Designing a nanobody against a bacterial tyrosine phosphatase domain protein

The target is a tyrosine-specific protein phosphatase domain-containing protein from Alphaproteobacteria, possibly one domain of it. The site spans helices and neighbouring loops, mixing nonpolar side chains with polar and positively charged ones.

Target sequence: MKIHNTPLNSALKVIKKEQIKRIISIYSPNNSFPLFPEVKATNILRLCFNDIDHSRDNLKPVSQRDIRKILKFAMGSHQNTDILIHCYAGVSRSIAISIIIYFMHNRNIRPSDLYSLIMKKAPFANPNKLVLKQAGRVLKEEQFFQELVKNFTQKKRTFGSVAFYLNF

Starting nanobody (VHH) sequence: QVQLVESGGGLVQVGGSLRLSCVVSGSIPSTSLMGWYRQAPGKRREMVADITTADITAYAGSVKGRFTISRDNAKKTSYLQMNNVKPEDTGVYYCRLKNGRNYWGQGTQVTVSS

Predicted complex (target, then binder):
């Protein structure tokens, strides 16, 4: 199974090239959502929340309900097929969700090892901290995700983003 | 090595109930995606239910509202409560554990008699 992570501007190209059938599409409030005409509507999960680490006025944080939708979408009859996750930049919200899906299938990994795996594939990664914290609450793995957030908080930031995938 | 042992299969009358159990033994960390799959004669193996360690569940449409998956993480056990069974529920039921790879039990036969 491959978990593809892309910025918005690369999503359609990767979908066509890799023949991806399942999409998680993350967009912000007050923005229109992108269209994926070659993918069945039932195979697209659309999530609407801002890229924020803390609740702020007029901004919509990720909810525990959003996390449960992600987990249910990744489960079921499609759980062994490839998936693409995108947000606008492909560095924060989509990477955090890619991490959650990877962890759901690979529970024996340590936080430092998951961090290293992500940083090898995506040195630009800056996963949304609130998404990771909410995943810890929903999965009852708060200590794991707290340690993972610590690893990403301590790294020096790099810039730029490209499409990548996690394989398992 | 990891082993999965199903139990609780057998003959059940239409409209009846049956409870399947799956015990995981061997050296595995406490957390994995657990599930139940089934195979009817002449058909492909299909998903029946999945459950996370946090009790988030998914069901096949054909069993939703009739079957309930649960787990006991301390006992490394999953359960499938089958209520209001139908002839279509006849088949071999397989326990599945996913933790990087899939682990399968040997299966337990469920036969629904009219």
């Amino acid at each position: 199974m491959k978990i593809h992570n892309t910025p918005l501007n690369s999503a359609l190209k990767v979908i066509k090239k890799e023949q991806i059938k399942r999409i998680i599409s993350i967009y912000s409030p007050n923005n229109s959502f992108p269209l994926f005409p070659e993918v069945k509507a039932t195979n697209i999960l659309r999530l609407c929340f801002n890229d924020i680490d803390h609740s702020r006025d007029n901004l919509k944080p990720v909810s525990q309900r959003d996390i449960r939708k992600i987990l249910k979408f990744a489960m079921g009859s499609h759980q062994n097929t490839d998936i693409l996750i995108h947000c606008y930049a492909g560095v924060s919200r989509s990477i955090a969700i890619s991490i959650i899906i990877y962890f759901m299938h690979n529970r024996n990994i340590r936080p430092s090892d998951l961090y290293s795996l992500i940083m090898k594939k995506a040195p630009f990664a800056n996963p949304n901290k609130l998404v990771l914290k909410q995943a810890g609450r929903v999965l009852k793995e708060e200590q794991f995700f707290q340690e993972l957030v610590k690893n990403f908080t301590q790294k020096k930031r790099t810039f730029g983003s490209v499409a990548f995938y996690l394989n398992f | 090595q990891v082993q999965l042992v199903e139990s609780g299969g057998g003959l059940v009358q239409v409209g009846g109930s049956l409870r399947l159990s799956c015990v995981v033994s061997g050296s595995i960390p406490s957390t994995s995606l657990m599930g139940w799959y089934r195979q009817a004669p002449g058909k492909r193996r299909e998903m029946v239910a999945d459950i996370t360690t946090a009790d988030i569940t998914a069901y096949a449409g054909s069993v939703k509202g009739r079957f309930t998956i649960s787990r006991d993480n301390a006992k490394k056990t999953s359960y499938l409560q089958m209520n209001n069974v139908k002839p279509e529920d006849t088949g071999v039921y397989y326990c599945r554990l996913k933790n990087g790879r899939n682990y399968w039990g040997q299966g337990t036969q469920v036969t629904v008699s009219s």

All structures and binding effects here are computed, not measured. Numbering is sequential along each chain, with no antibody scheme. Each variant is made from and compared with the working design, the best so far.

1. Problem: The swap is threonine 57 to tyrosine in CDR2, the binder's second binding loop. Thr57 makes a backbone hydrogen bond to target Lys72. Does the modelled complex tighten or loosen? Solution: It loosens, and Thr57 stays. No reliable structure emerges, but a bulky aromatic ring may be hard to accommodate here.

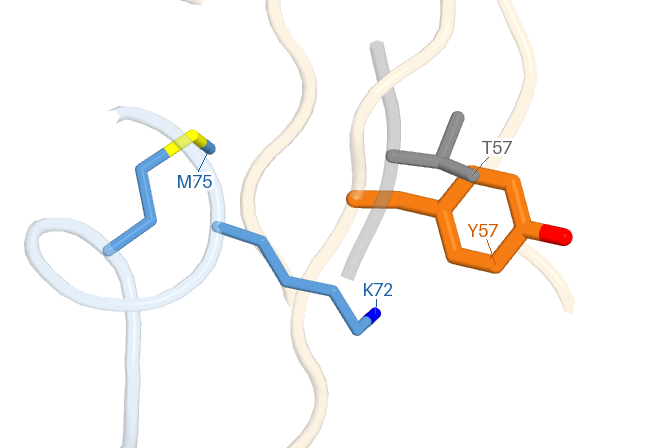
Threonine 57 to tyrosine beside target Lys72 and Met75, with the old side chain gray, the new one orange and target residues blue. In every panel, a dashed line is a polar contact in that particular model; some don't hold up in repeat predictions, and the text doesn't count them.

2. Problem: This variant combines leucine 33 to phenylalanine in CDR1 with aspartate 50 to tyrosine in CDR2. Leu33 grazes target Met75, Gln79 and His105, while Asp50 hydrogen-bonds to Gln79. Does the binder become less sticky? Solution: Yes, it is predicted to be far less sticky, and both swaps are dropped. Its placement is uncertain. Crowding by the rings or loss of the hydrogen bond could be responsible, and neither swap can be blamed alone.

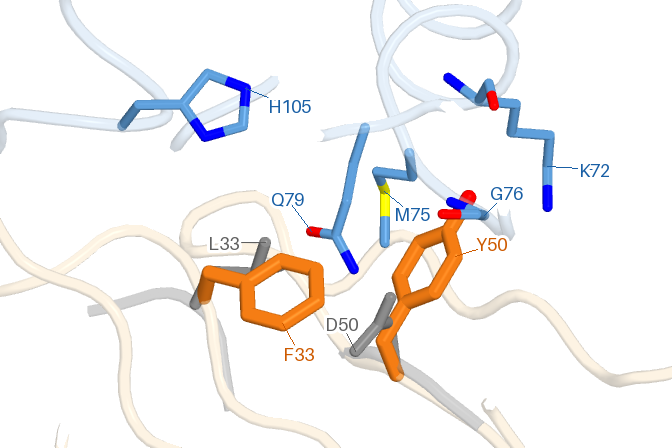
Leucine 33 to phenylalanine and aspartate 50 to tyrosine, laid onto the earlier pose near target Met75, Gln79 and His105.

3. Problem: The binder's Ala58, in CDR2, rests against target Met75. Would alanine 58 to glutamate strengthen the grip? Solution: No, the predicted grip weakens greatly, so Ala58 stays. The new contacts cannot be assigned, but pressing a carboxylate against nonpolar methionine probably strips water from the charge with little in return.

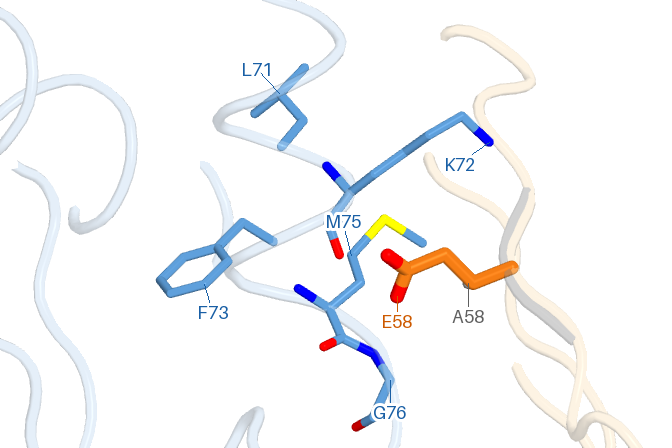
Alanine 58 to glutamate, overlaid on the earlier pose beside target Leu71, Lys72 and Met75.

4. Problem: Isoleucine 51 to valine in CDR2 comes with glycine 100 to alanine in CDR3. Ile51 only brushes target Met75, while Gly100 shares a backbone-to-backbone hydrogen bond with target His105. Can the pair be regarded as beneficial? Solution: No, it is highly detrimental in the model and is discarded. No dependable pose results. Alanine may restrict a turn that glycine allows, or valine may support CDR2 less well; the effects are not separated.

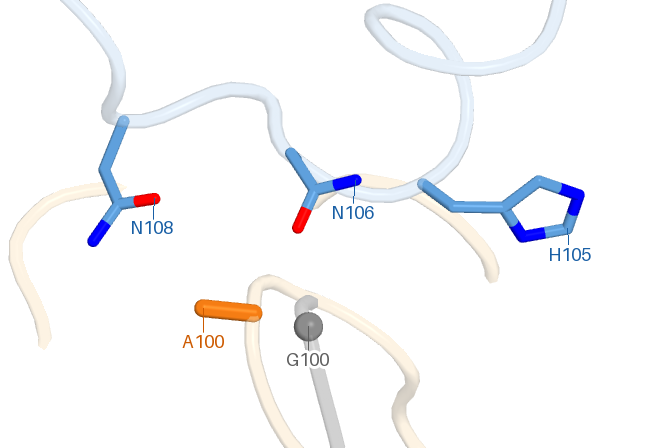
Glycine 100 to alanine with target His105, Asn106 and Asn108.

5. Problem: The binder's Lys98, in CDR3, lies against target His105. If the lysine 98 to aspartate variant were built, would it beat the working design? Solution: Probably not; it is predicted to fall far short, and Lys98 remains. The bound arrangement is unresolved. Aspartate reverses the charge and lacks lysine's long hydrocarbon stem, and either difference could matter.

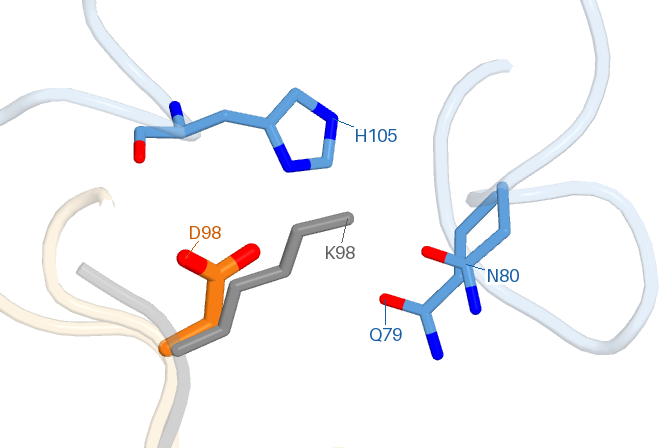
Lysine 98 to aspartate, placed on the earlier pose with target Gln79, Asn80 and His105.

6. Problem: The binder's Arg96, in CDR3, just reaches target Gln79. Does arginine 96 to isoleucine tighten or loosen the modelled complex? Solution: It tightens the complex, and Ile96 joins the working design. Ile96 has no lasting contact with the target, though binder Ile56 now leans on target Met75. The benefit seems indirect, perhaps from removing a positive charge near a basic target or steadying the base of the loop.

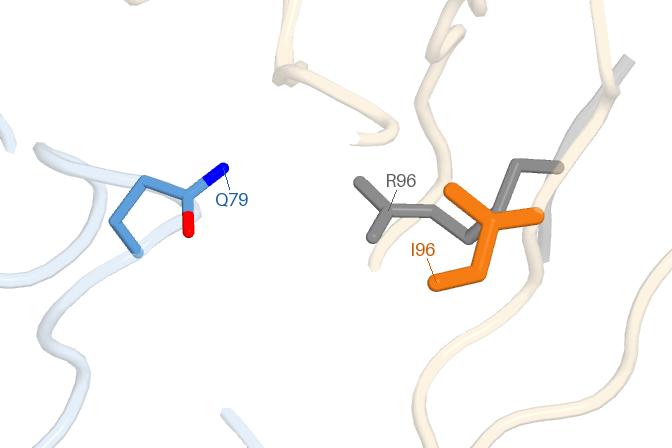
Arginine 96 to isoleucine with target Gln79.

7. Problem: The binder's Ile56, in CDR2, sits against target Leu71 and Met75. With isoleucine 56 to leucine, does the binder become less sticky? Solution: No, it is about equally sticky in the prediction, so Ile56 stays. Leu56 meets target Arg68 and Leu71, and binder Thr31 gains a hydrogen bond to target Arg107. These similar side chains apparently trade contacts of comparable value.

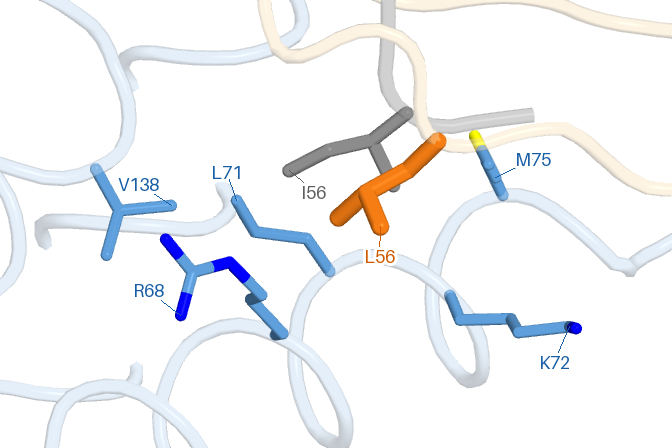
Isoleucine 56 to leucine among target Arg68, Leu71 and Met75.

8. Problem: The binder's Asn99, in CDR3, hydrogen-bonds to the backbone of target Arg107. Would asparagine 99 to tryptophan strengthen the grip? Solution: No, the computed grip is much weaker, and Asn99 is retained. The model settles on no clear placement. A large indole probably cannot reproduce the small amide's bond to this target loop.

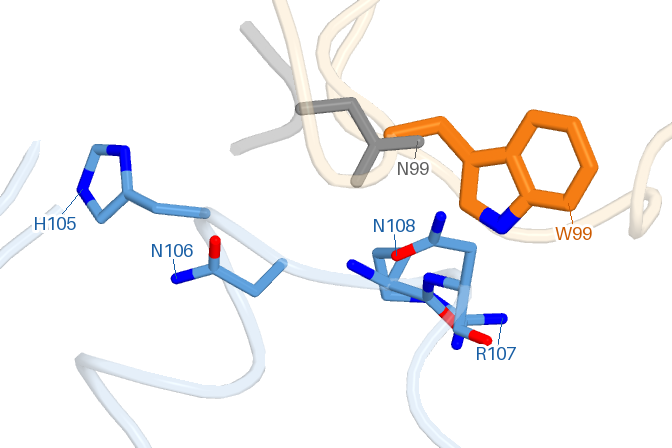
Asparagine 99 to tryptophan beside target His105 through Asn108.

9. Problem: Asparagine 99 to leucine replaces the same binder amide that bonds to target Arg107. Is it beneficial for engaging the target? Solution: No, it is predicted to be very detrimental, and Asn99 again stays. The contacts are unknown, but leucine is close to asparagine in size, which suggests that lost hydrogen bonding matters in both swaps at this position.

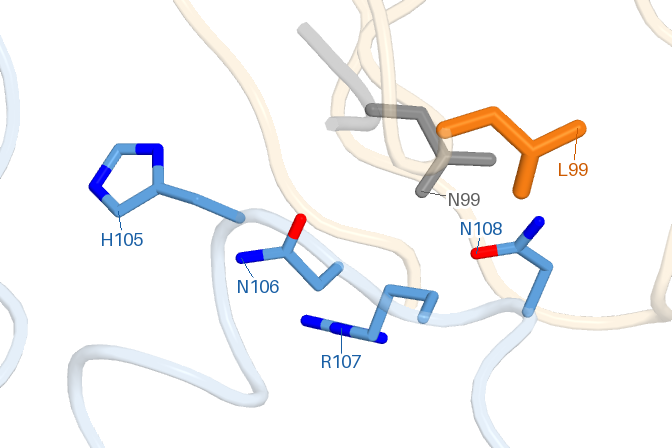
Asparagine 99 to leucine beside target His105 through Asn108.

10. Problem: This variant pairs threonine 53 to proline in CDR2 with glycine 100 to lysine in CDR3. Thr53 hydrogen-bonds to target Arg107, and the Gly100 backbone to target His105 and Asn106. Would it outdo the working design? Solution: Probably not; it falls short in the model and is set aside. Pro53 merely rests on Arg107, and Lys100 keeps only the His105 bond. Binder Thr31 loses its backbone bond to Arg107, while binder Leu33, Ala54 and Ile56 gain contact with target Met104, Lys140 and Val138, respectively. The added packing seems not to repay the lost bonds, though each swap's share is unknown.

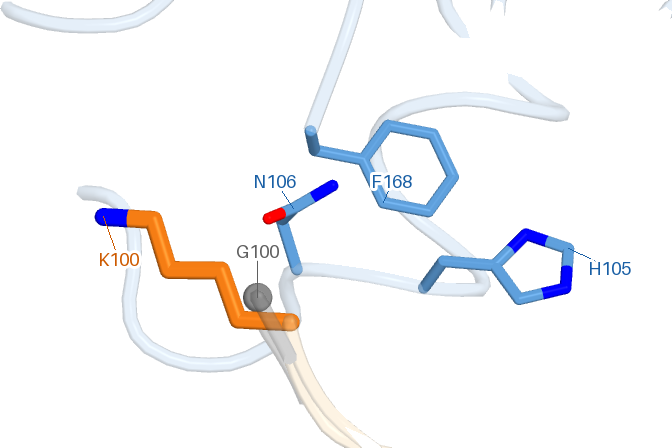
Glycine 100 to lysine with target His105, Asn106 and Phe168.

11. Problem: In CDR2, threonine 52 to leucine accompanies threonine 57 to valine. Thr52 touches target Met75, and the Thr57 backbone bonds to target Lys72. Does the modelled complex tighten or loosen? Solution: It tightens greatly, and both swaps are carried forward. Leu52 nestles among target Leu71, Met104 and Leu139, whereas Val57 only skims Lys72 and Met75. The binder's framework Met47 shifts from target Gly76 to Ser77. Leucine covering a nonpolar patch is a plausible explanation, but the paired swaps share the credit.

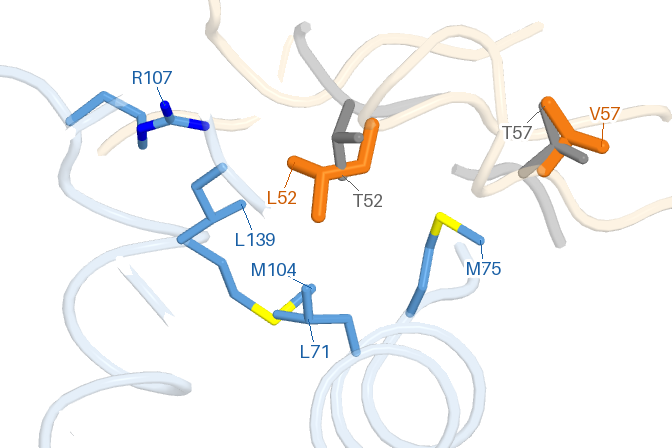
Threonine 52 to leucine and threonine 57 to valine with target Leu71, Met75, Met104 and Leu139.

12. Problem: The binder's Val57 lightly touches target Lys72 and Met75. Does valine 57 to isoleucine make the binder less sticky? Solution: No, predicted stickiness is about equal, and Val57 stays. Ile57 makes the same faint contacts, while binder Met47 leaves target Ser77. The extra carbon probably finds little to cover.

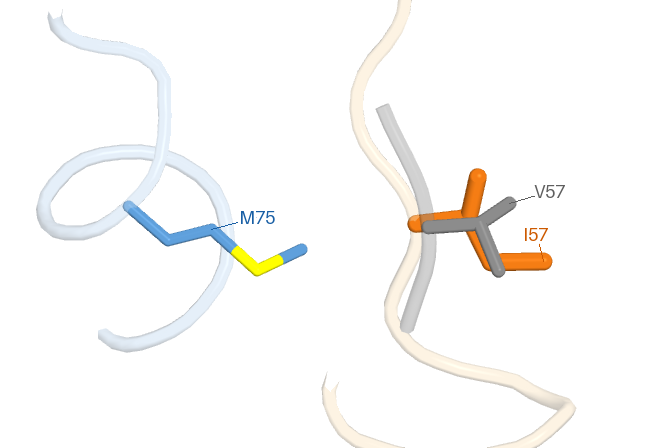
Valine 57 to isoleucine near target Met75.

13. Problem: The binder's Ala58 now makes only glancing contact with target Met75. Would alanine 58 to isoleucine strengthen the grip? Solution: Yes, it strengthens predicted binding and enters the working design. Ile58 presses against target Lys72 and Met75, and binder Leu52 also reaches Met75. Binder Met47 and Asp50 lose their packing against target Ser77 and Met75, respectively. Unlike glutamate, isoleucine adds purely nonpolar bulk, which likely suits methionine and the stem of lysine.

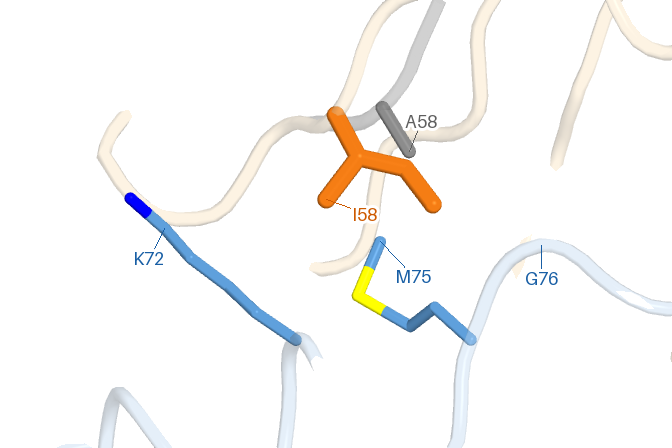
Alanine 58 to isoleucine with target Lys72, Met75 and Gly76.

14. Problem: The binder's Val57 still sits at the fringe of target Lys72 and Met75. Can valine 57 to tryptophan be counted as beneficial? Solution: No, the computed effect is severely detrimental, so Val57 remains. There is no trustworthy structure, but together with tyrosine this suggests that the position accepts compact, branched side chains and resists large rings.

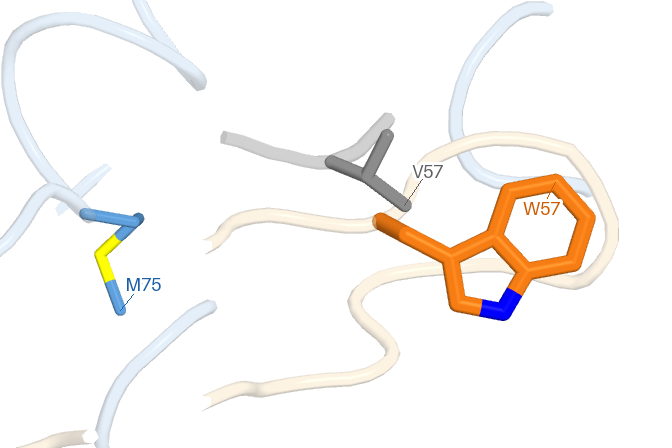
Valine 57 to tryptophan near target Met75.

15. Problem: The binder's Leu52 contacts target Leu71, Met75, Met104 and Leu139. If built, would the leucine 52 to proline variant bind better than the working design? Solution: Probably not; it is expected to fall far short, and Leu52 is kept. No convincing complex is found. Proline has less reach and constrains the backbone, so it may both uncover the patch and distort CDR2.

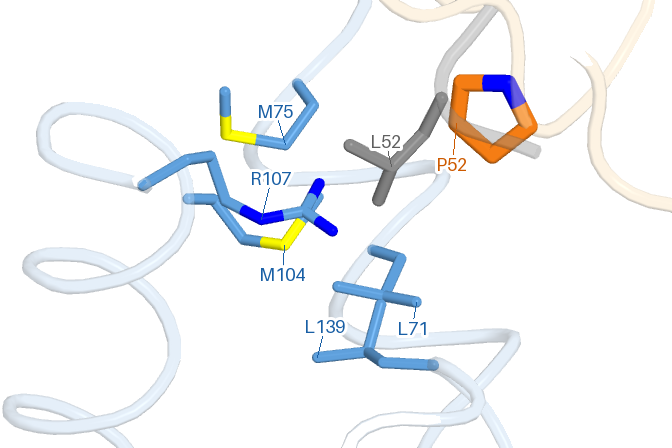
Leucine 52 to proline among target Leu71, Met75, Met104 and Leu139.

16. Problem: The binder's Thr31, in CDR1, makes a backbone hydrogen bond to target Arg107. Does threonine 31 to serine tighten or loosen the complex? Solution: Neither; modelled binding is essentially unchanged, and Thr31 stays. Ser31 keeps the same bond, which presumably has no need of threonine's methyl group.

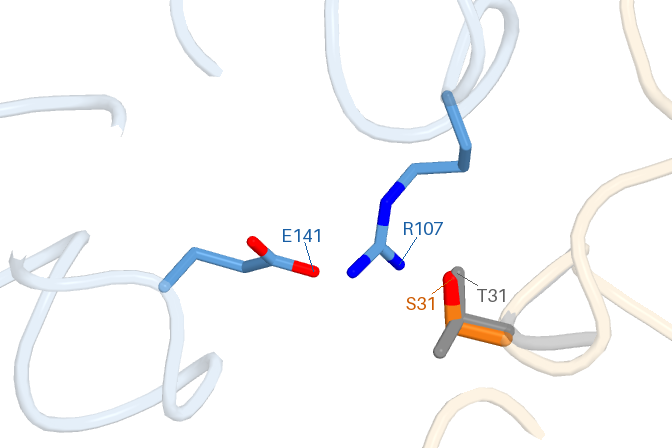
Threonine 31 to serine with target Arg107 and Glu141.

17. Problem: The binder's Ser32, in CDR1, hardly meets target Arg107. With serine 32 to alanine, does the binder become less sticky? Solution: No, it is computed to be about as sticky, and Ser32 stays. Ala32 makes equally slight contact, suggesting that the hydroxyl contributes little.

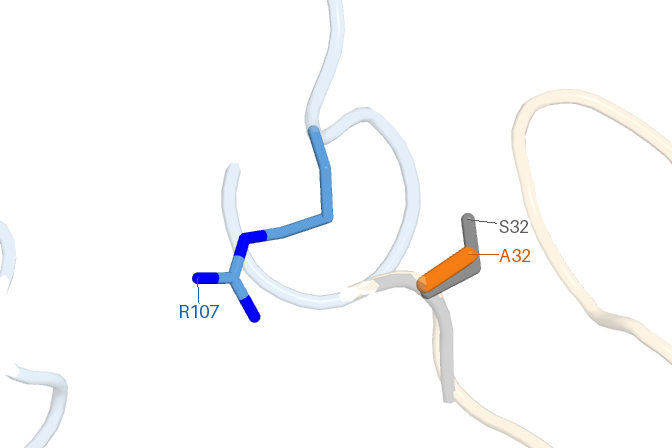
Serine 32 to alanine near target Arg107.

18. Problem: The binder's Leu52 lies amid target Leu71, Met75, Met104 and Leu139. Would leucine 52 to asparagine strengthen the grip? Solution: No, the predicted grip weakens sharply, and Leu52 remains. The variant cannot be placed reliably. Asparagine is similar in size but polar, so the patch probably needs nonpolar character as well as bulk.

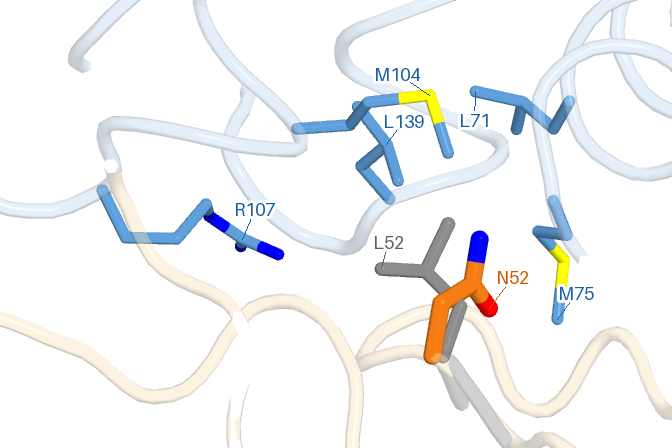
Leucine 52 to asparagine, superimposed on the earlier pose with target Leu71, Met75, Met104 and Leu139.

The best design overall is variant 13, predicted to bind far better than the start, with a confidently modelled interface. It carries threonine 52 to leucine, threonine 57 to valine, alanine 58 to isoleucine and arginine 96 to isoleucine.

Final sequence: QVQLVESGGGLVQVGGSLRLSCVVSGSIPSTSLMGWYRQAPGKRREMVADILTADIVIYAGSVKGRFTISRDNAKKTSYLQMNNVKPEDTGVYYCILKNGRNYWGQGTQVTVSS

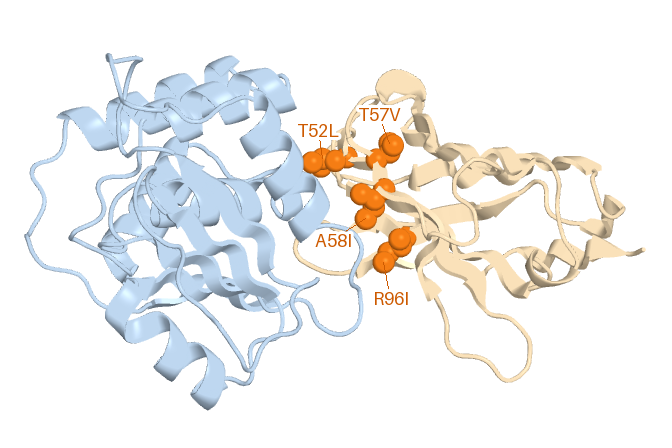
The final complex, with the target pale blue, the binder pale orange and side chains that differ from the start as orange spheres.

The predictions favor aliphatic CDR2 side chains against the target's helical patch of Leu71, Met75, Met104 and Leu139. On the binder, that means leucine at 52, isoleucine or leucine at 56 and isoleucine at 58. Valine or isoleucine suits the peripheral position 57, and isoleucine is preferred to arginine at 96 despite making no steady contact.

Against the target loop around Arg107 and the adjoining His105, the predictions favor preserving hydrogen bonds from the binder's Asn99 side chain and the backbones of positions 31 and 100. Small swaps at 31 and 32 are tolerated. Keeping binder Leu33, Asp50 and Gly100 is prudent, although their swaps are tested only in pairs. The choices to avoid on the binder are proline or asparagine at 52, large rings at 57, acidic residues at 58 or 98, and nonpolar replacements for Asn99.